Mutating a nanobody against an MbtH family protein

The target was an MbtH family protein from Streptomyces triticirhizae: MDSITAYARYDADWHIFVHEGDRSLGYCAGHPEEEFDPEDGTAALREGGWEVTGPWVEVPADAPDAEEGQWAAPVVRIAPETETVL

The starting nanobody, numbered sequentially along its chain: QVQLQESGGGLVQPGGSLRLSCTASESIDKFNAMGWYRQISGKERELVARIISSGGYIDYSDSVKGRFTITRDNTKNTVYLQMNSLKRGDTAVYYCNAIDDEGGKFRGIWGQGTQVTVSS

This is the structural model for those sequences.
């Protein structure tokens, strides 16, 4: 229940995968600029229904999860607000 | 392992239309996204249109909105780009792209590209 992580990788634009362990929970596409921008990553995740809850950190090239992404941040699913039926 | 084959490029006059096709060597159901990028000579590869499988979102670059339409046919493992009202600025190599997240491993898959030339 606890550890949901967003991983970002650049390939012509940023691609962000949301994982819980080895489960893929979501995908968001990000900014085309090659330099990673944490604010743009956070905005893309929010549009995809995810709230970033901690800092974006660069994943070292020799880390166990380096093939999952170049940047990582903890996230939670945005709780659905109670909505009036239209 | 997965291969993408583009087709449909060519020479067309301004105001004309073309339809690009991209056929995958296996089911496209598994991809998180498929789409089209283009590389205008002397520039970086840029997004044209993308279908995101989760939720069925479609992204278009501002420069092609209203003129280009991306569609998907899962039974043929094919994604299409209908390009209408073509302009000289649309001249580029168009690349098919698919995004795969097998086993947590992030992977981008690219086709070889197909040339579109808009010229009178």
């Amino acid at each position: 229940m606890d550890s949901i992580t967003a991983y970002a990788r650049y390939d012509a634009d940023w691609h962000i995968f949301v994982h819980e362990g080895d489960r893929s929970l979501g995908y968001c596409a990000g900014h085309p600029e090659e330099e990673f921008d944490p604010e743009d990553g956070t905005a893309a995740l929010r549009e995809g229904g995810w709230e970033v809850t901690g800092p974006w950190v660069e994943v070292p090239a020799d880390a166990p999860d380096a093939e999952e992404g170049q940047w990582a941040a903890p996230v939670v699913r945005i709780a659905p607000e109670t909505e009036t039926v239209l | 392992q997965v291969q993408l084959q583009e087709s449909g490029g060519g020479l067309v006059q301004p105001g004309g239309s073309l339809r690009l096709s991209c056929t995958a060597s296996e089911s496209i159901d598994k991809f998180n996204a498929m789409g089209w990028y283009r590389q205008i000579s002397g520039k970086e590869r840029e997004l044209v249109a993308r279908i995101i499988s989760s939720g069925g979102y479609i992204d278009y670059s501002d420069s092609v909105k209203g003129r280009f339409t991306i569609t998907r046919d899962n039974t043929k493992n094919t994604v299409y780009l209908q390009m209408n009202s073509l302009k000289r600025g649309d001249t580029a190599v168009y690349y098919c792209n698919a995004i795969d997240d097998e086993g947590g491993k992030f992977r981008g898959i690219w086709g070889q590209g197909t040339q579109v030339t808009v010229s009178s």

All structures and outcomes here were computed, not measured in experiments.

Variant 1. Arg50Val replaced a binder CDR2 arginine that formed a salt bridge with target Asp13. With this mutation, predicted affinity fell sharply, and no reliable binding pose emerged. Valine is short and uncharged, so losing the salt bridge was the likely cause.

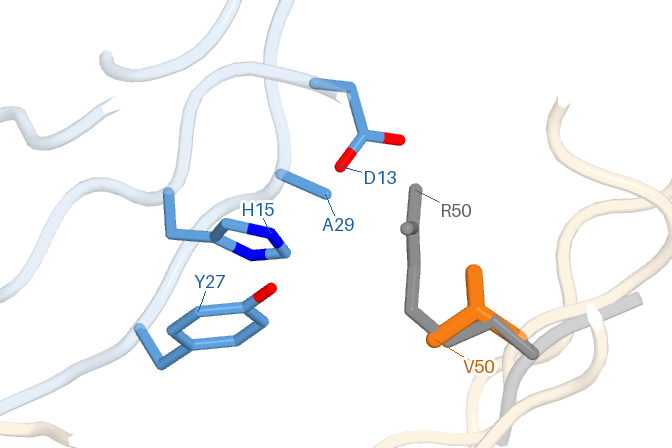
Arg50Val, overlaid on the earlier pose near target Asp13 and Tyr27, with the old side chain gray, the new one orange and target residues blue. Throughout, dashed lines are the polar contacts of just the one model drawn; some don't hold up in repeat predictions, and the text doesn't count them.

Variant 2. Ala33Trp enlarged a CDR1 residue that rested against target Tyr27. The binder was now predicted to bind far less readily and could not be placed with confidence. A space that suited a methyl group probably could not hold an indole ring.

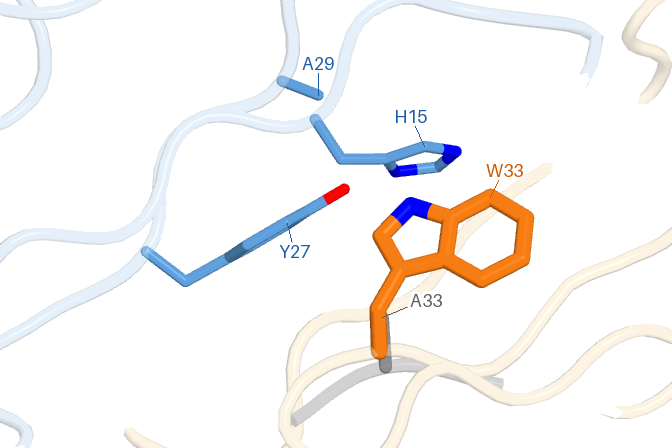
Ala33Trp beside target His15, Tyr27 and Ala29.

Variant 3. Arg50Phe replaced the partner of target Asp13, while Gly104Lys altered a CDR3 residue that grazed target His19, Glu67 and Glu68. Set against the working design, predicted affinity came out far behind, with no dependable pose. The missing salt bridge could explain this, although the lysine may have contributed.

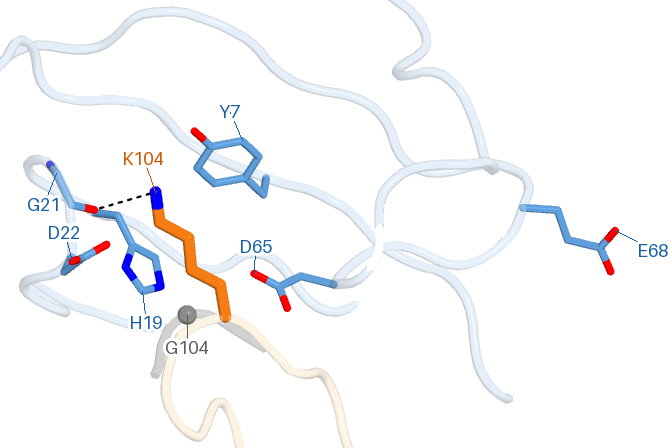
Gly104Lys near target His19, Asp65 and Glu68.

Variant 4. Gly108Ser added a side chain in CDR3, where glycine had only brushed target Asp11. Grafting it on improved the modelled grip, and this became the working design. Ser108 lay against Asp11 and hydrogen-bonded to it. A small hydroxyl group is a natural partner for a carboxylate, which probably explained the gain.

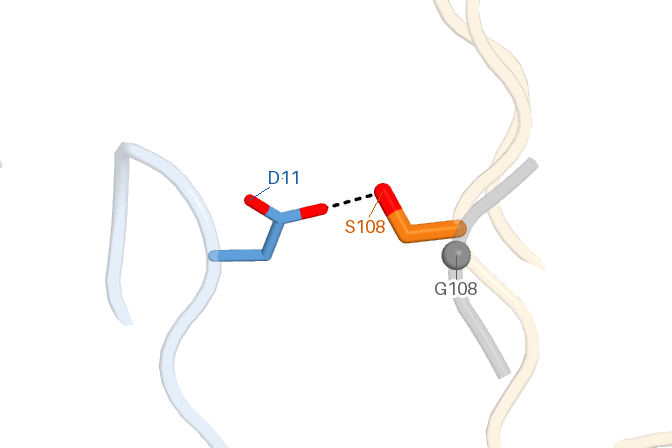
Gly108Ser beside target Asp11.

Variant 5. Tyr57Glu changed a CDR2 residue in faint contact with target Glu47. It seemed to leave predicted affinity intact and was not kept. The glutamate put one negative charge near another, apparently at little cost, perhaps because solvent screened this edge of the interface.

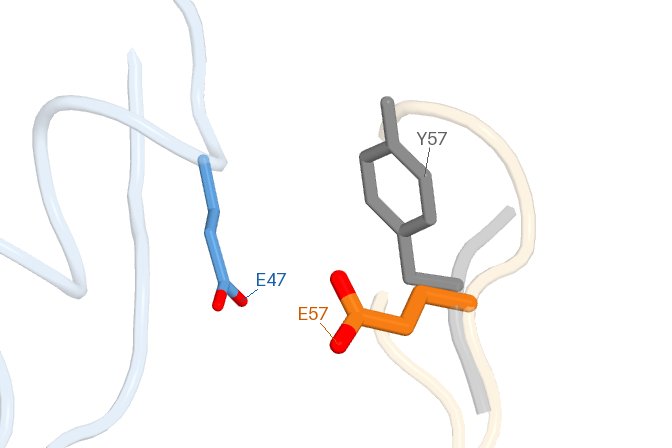
Tyr57Glu near target Glu47.

Variant 6. Ile52Met changed a CDR2 residue lying against target Tyr27, and Gly104Thr changed one that skimmed target His19. Computed binding was preserved, and the working design stood. Methionine still met Tyr27 and threonine remained marginal, suggesting that either hydrophobic side chain could serve at position 52.

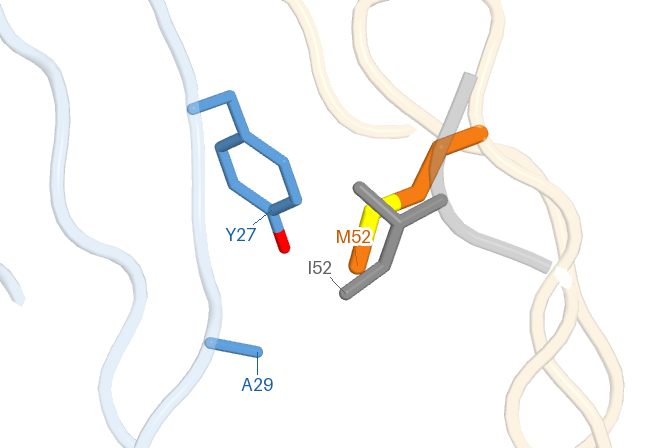
Ile52Met near target Tyr27 and Ala29.

Variant 7. Lys105Tyr replaced a CDR3 lysine that had no persistent target contact in the working design, and Ser108Asn replaced the serine bonded to target Asp11. When the binder carried both, predicted affinity dropped steeply. Tyr105 found no partner, and Asn108 kept the hydrogen bond but lost the packing. Binder Asp101 gained a hydrogen bond to target Ser24, but Asn32 lost target Phe17, Phe106 no longer lay against Asp11, and framework Trp110 lost its hydrogen bond to Asp11. The larger amide may have disturbed its neighbours, though the tyrosine could share the blame.

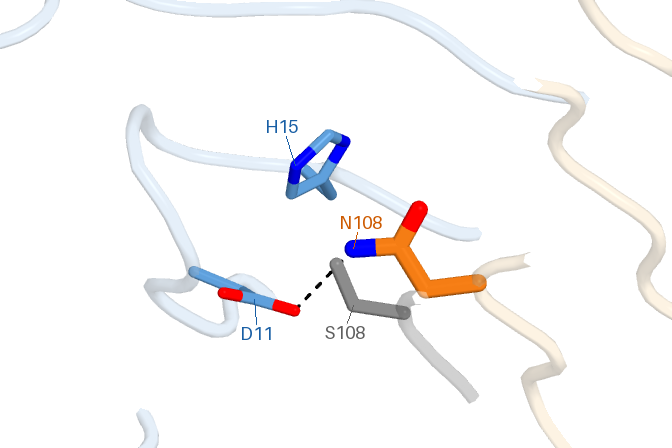
Ser108Asn near target Asp11 and His15.

Variant 8. Arg50Asn and Ser108Arg changed the partners of target Asp13 and Asp11, respectively. The binder was now expected to bind much less readily, and its pose was uncertain. An arginine near Asp11 evidently did not make up for the one removed at Asp13, and its bulk may have added to the harm.

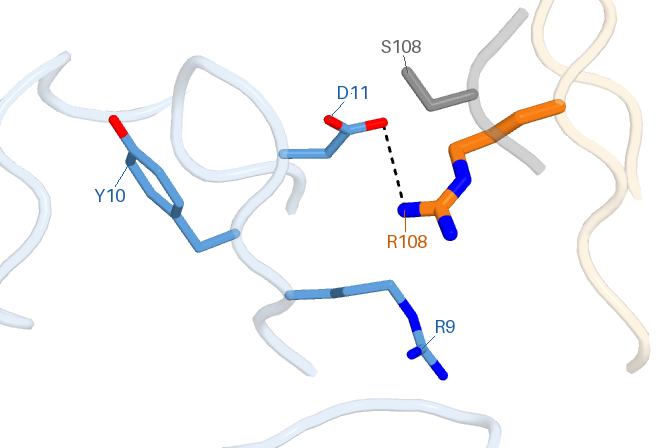
Ser108Arg near target Arg9, Tyr10 and Asp11.

Variant 9. Asn32Glu altered a CDR1 residue touching target Phe17 and Tyr27, while Asp100Arg reversed a CDR3 charge at the fringe of Phe17. Predicted affinity came out even with the working design, so neither was adopted. Glu32 retained only Tyr27, and Arg100 made no lasting contact. Binder Asp101 gained a hydrogen bond to target Ser24, possibly offsetting those losses.

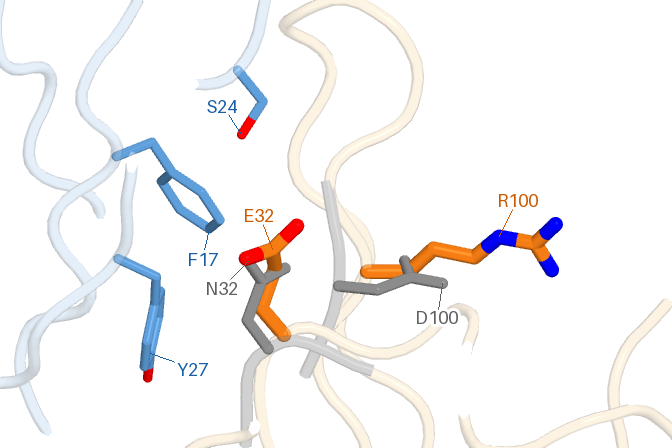
Asn32Glu and Asp100Arg with target Phe17, Ser24 and Tyr27.

Variant 10. Phe106Leu replaced a CDR3 ring nestled against target Arg9, Asp11, His15 and Phe17, and Ser108Gln lengthened the side chain bonded to Asp11. Grafting these on greatly loosened the modelled grip and left no trustworthy pose. Leucine lacks a flat aromatic face and glutamine needs more room than serine, so either could have been responsible.

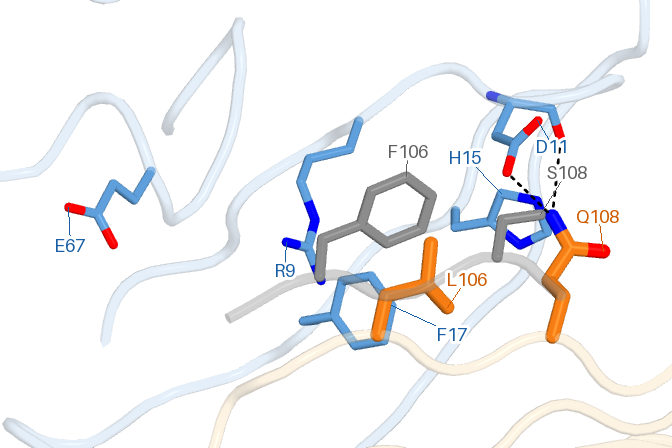
Phe106Leu and Ser108Gln near target Arg9, Asp11, His15 and Phe17.

Variant 11. Asn32Met and Ala33Leu changed two CDR1 residues that touched target Tyr27, with Asn32 also reaching target Phe17. The pair seemed to diminish predicted affinity severely. Both new residues kept those contacts, and only the packing of binder Phe106 against target Asp11 disappeared, which hardly explained so large a drop. Crowding at position 33 would fit the tryptophan result, but leucine was not tested alone.

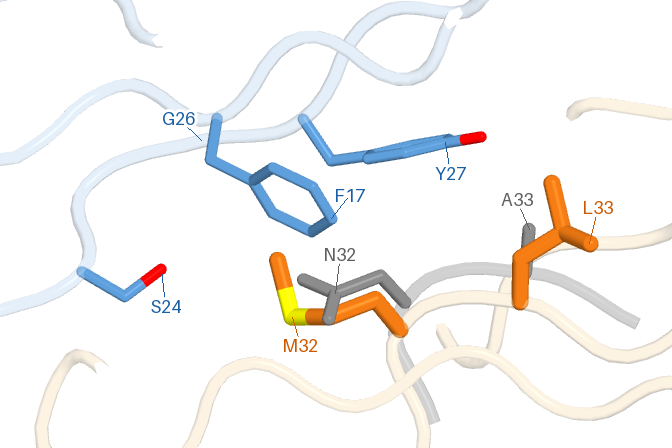
Asn32Met and Ala33Leu near target Phe17, Ser24 and Tyr27.

Variant 12. Ser53Ile changed a CDR2 residue with no regular target contact, and Asp100Arg again replaced the aspartate bordering target Phe17. Computed binding held level, and the pair was set aside. Neither new side chain engaged the target, which probably explained the indifference, although binder Asp101 again picked up target Ser24.

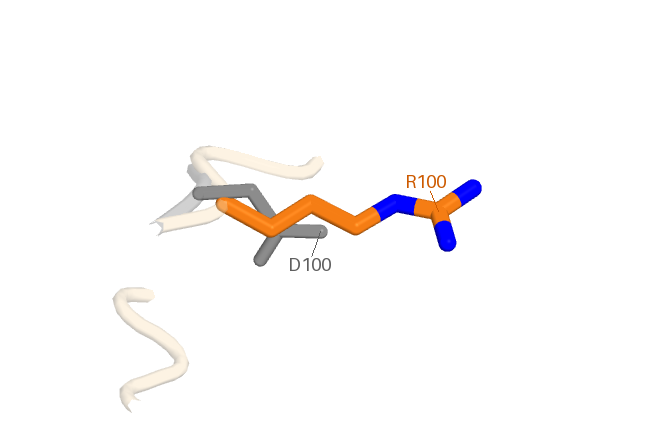
Asp100Arg, with no target residue close enough to draw.

Variant 13. Ser54Leu changed a CDR2 residue that stood clear of the target, and Ile99Val trimmed a CDR3 residue seated against target His15, Phe17 and Tyr27. With both in place, predicted affinity rose, giving a new working design. Val99 kept all three contacts, Leu54 lightly touched target Leu25 and Gly26, and binder Arg50 now also leaned on Tyr27. The surfaces may have settled closer together, but the two mutations' contributions could not be separated.

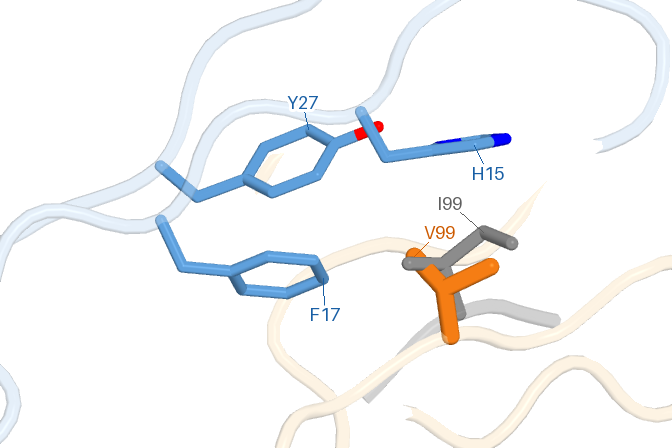
Ile99Val against target His15, Phe17 and Tyr27.

Variant 14. Arg50Tyr replaced the arginine that now both paired with target Asp13 and touched target Tyr27. The binder was predicted to bind far less readily, with no convincing pose. Tyrosine offers bulk and a hydrogen bond donor but no positive charge, so this again pointed to the salt bridge.

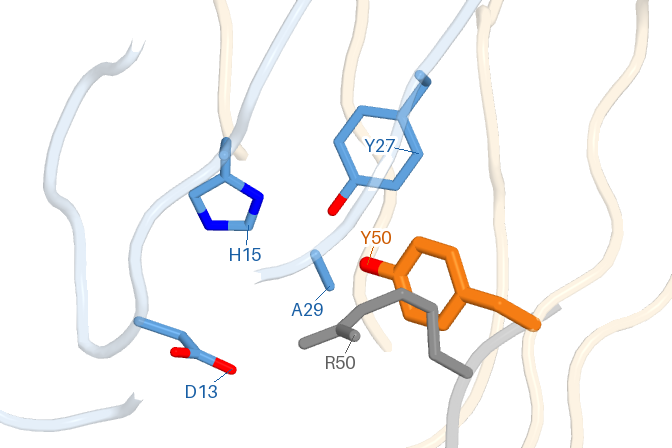
Arg50Tyr near target Asp13, His15 and Tyr27.

Variant 15. Lys105Arg swapped basic residues at a position only fleetingly in contact with target Asp65. Against the working design, predicted affinity came out even, and lysine stayed. Arg105 had no consistent partner, while binder Asp101 gained a backbone hydrogen bond to target His19. The swap preserved charge and probably mattered little so far from the main contacts.

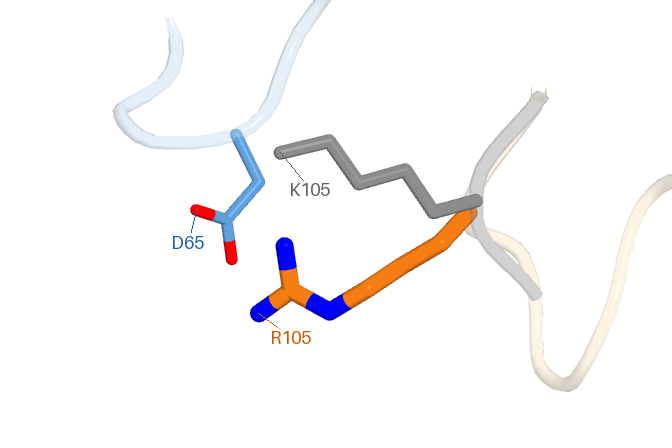
Lys105Arg near target Asp65.

Variant 16. Asp101Tyr replaced a CDR3 aspartate that touched target Phe17 and His19 and hydrogen-bonded to His19, while Gly103Asn changed a residue without stable contacts. Grafting them on tightened the modelled grip, and both entered the working design. Tyr101 packed against target Tyr7, Phe17, His19 and Gln70, with a hydrogen bond to Gln70 and a backbone one to His19. Asn103 remained unengaged. A ring plausibly suited this aromatic patch better than a carboxylate, though the tyrosine was never tested alone.

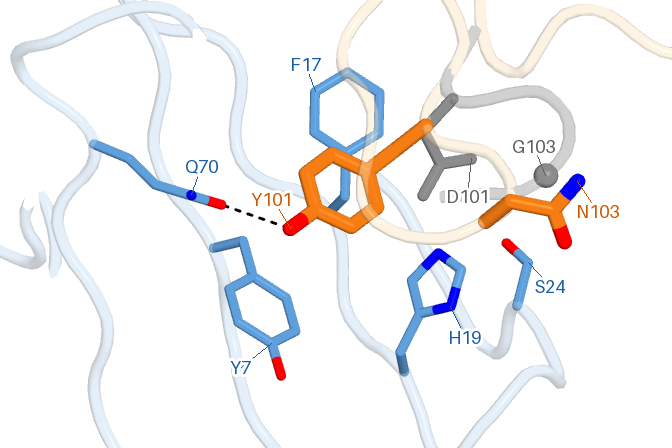
Asp101Tyr and Gly103Asn with target Tyr7, Phe17, His19, Ser24 and Gln70.

Variant 17. Lys105Tyr replaced the lysine near target Asp65, and Ser108Tyr replaced the serine bonded to target Asp11. Together they seemed to cut predicted affinity drastically, and no credible pose was found. Crowding near Asp11 would fit every larger residue tried at position 108. However, each came with a second mutation, and Tyr105 appeared in two of those losses.

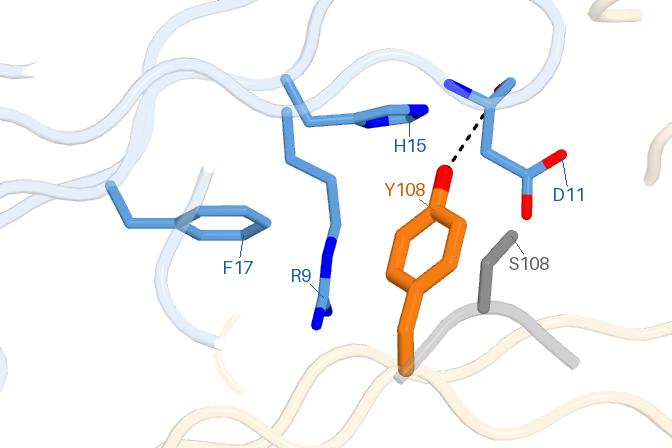
Ser108Tyr near target Arg9, Asp11, His15 and Phe17.

The best design overall was variant 16, which carried Ser54Leu, Ile99Val, Asp101Tyr, Gly103Asn and Gly108Ser. It had a confidently modelled interface and was predicted to bind far better than the starting nanobody.

Its sequence: QVQLQESGGGLVQPGGSLRLSCTASESIDKFNAMGWYRQISGKERELVARIISLGGYIDYSDSVKGRFTITRDNTKNTVYLQMNSLKRGDTAVYYCNAVDYENGKFRSIWGQGTQVTVSS

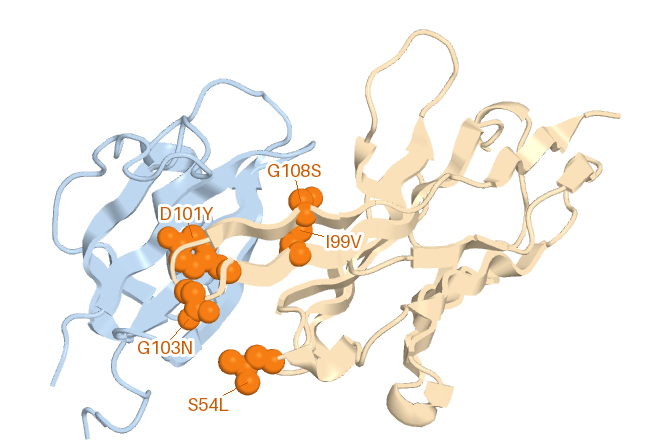
The final complex, with the target pale blue, the binder pale orange and side chains that differ from the start as orange spheres.

The predictions favor a binder that satisfies two target aspartates and covers the aromatic strand surface beside them. Target Asp13 paired with binder Arg50, supported by a hydrogen bond from framework Tyr37. Target Asp11 took hydrogen bonds from Trp110 and a small serine at 108.

Across target His15, Phe17 and Tyr27, the predictions favor close packing: alanine at binder position 33, a medium hydrophobic residue at 52, a compact branched one at 99 and phenylalanine at 106. Tyrosine at 101 extended that coverage to target Tyr7 and Gln70, while Asn32 touched both Phe17 and Tyr27 and, in the final design, hydrogen-bonded to target Ser24.

The predictions argue against replacing Arg50 with a neutral residue or putting bulk at 33. On evidence from paired mutations only, they also disfavor anything larger than serine at 108, tyrosine at 105 and leucine at 106. The substitutions tried at peripheral positions 53, 57 and 100 brought no predicted gain.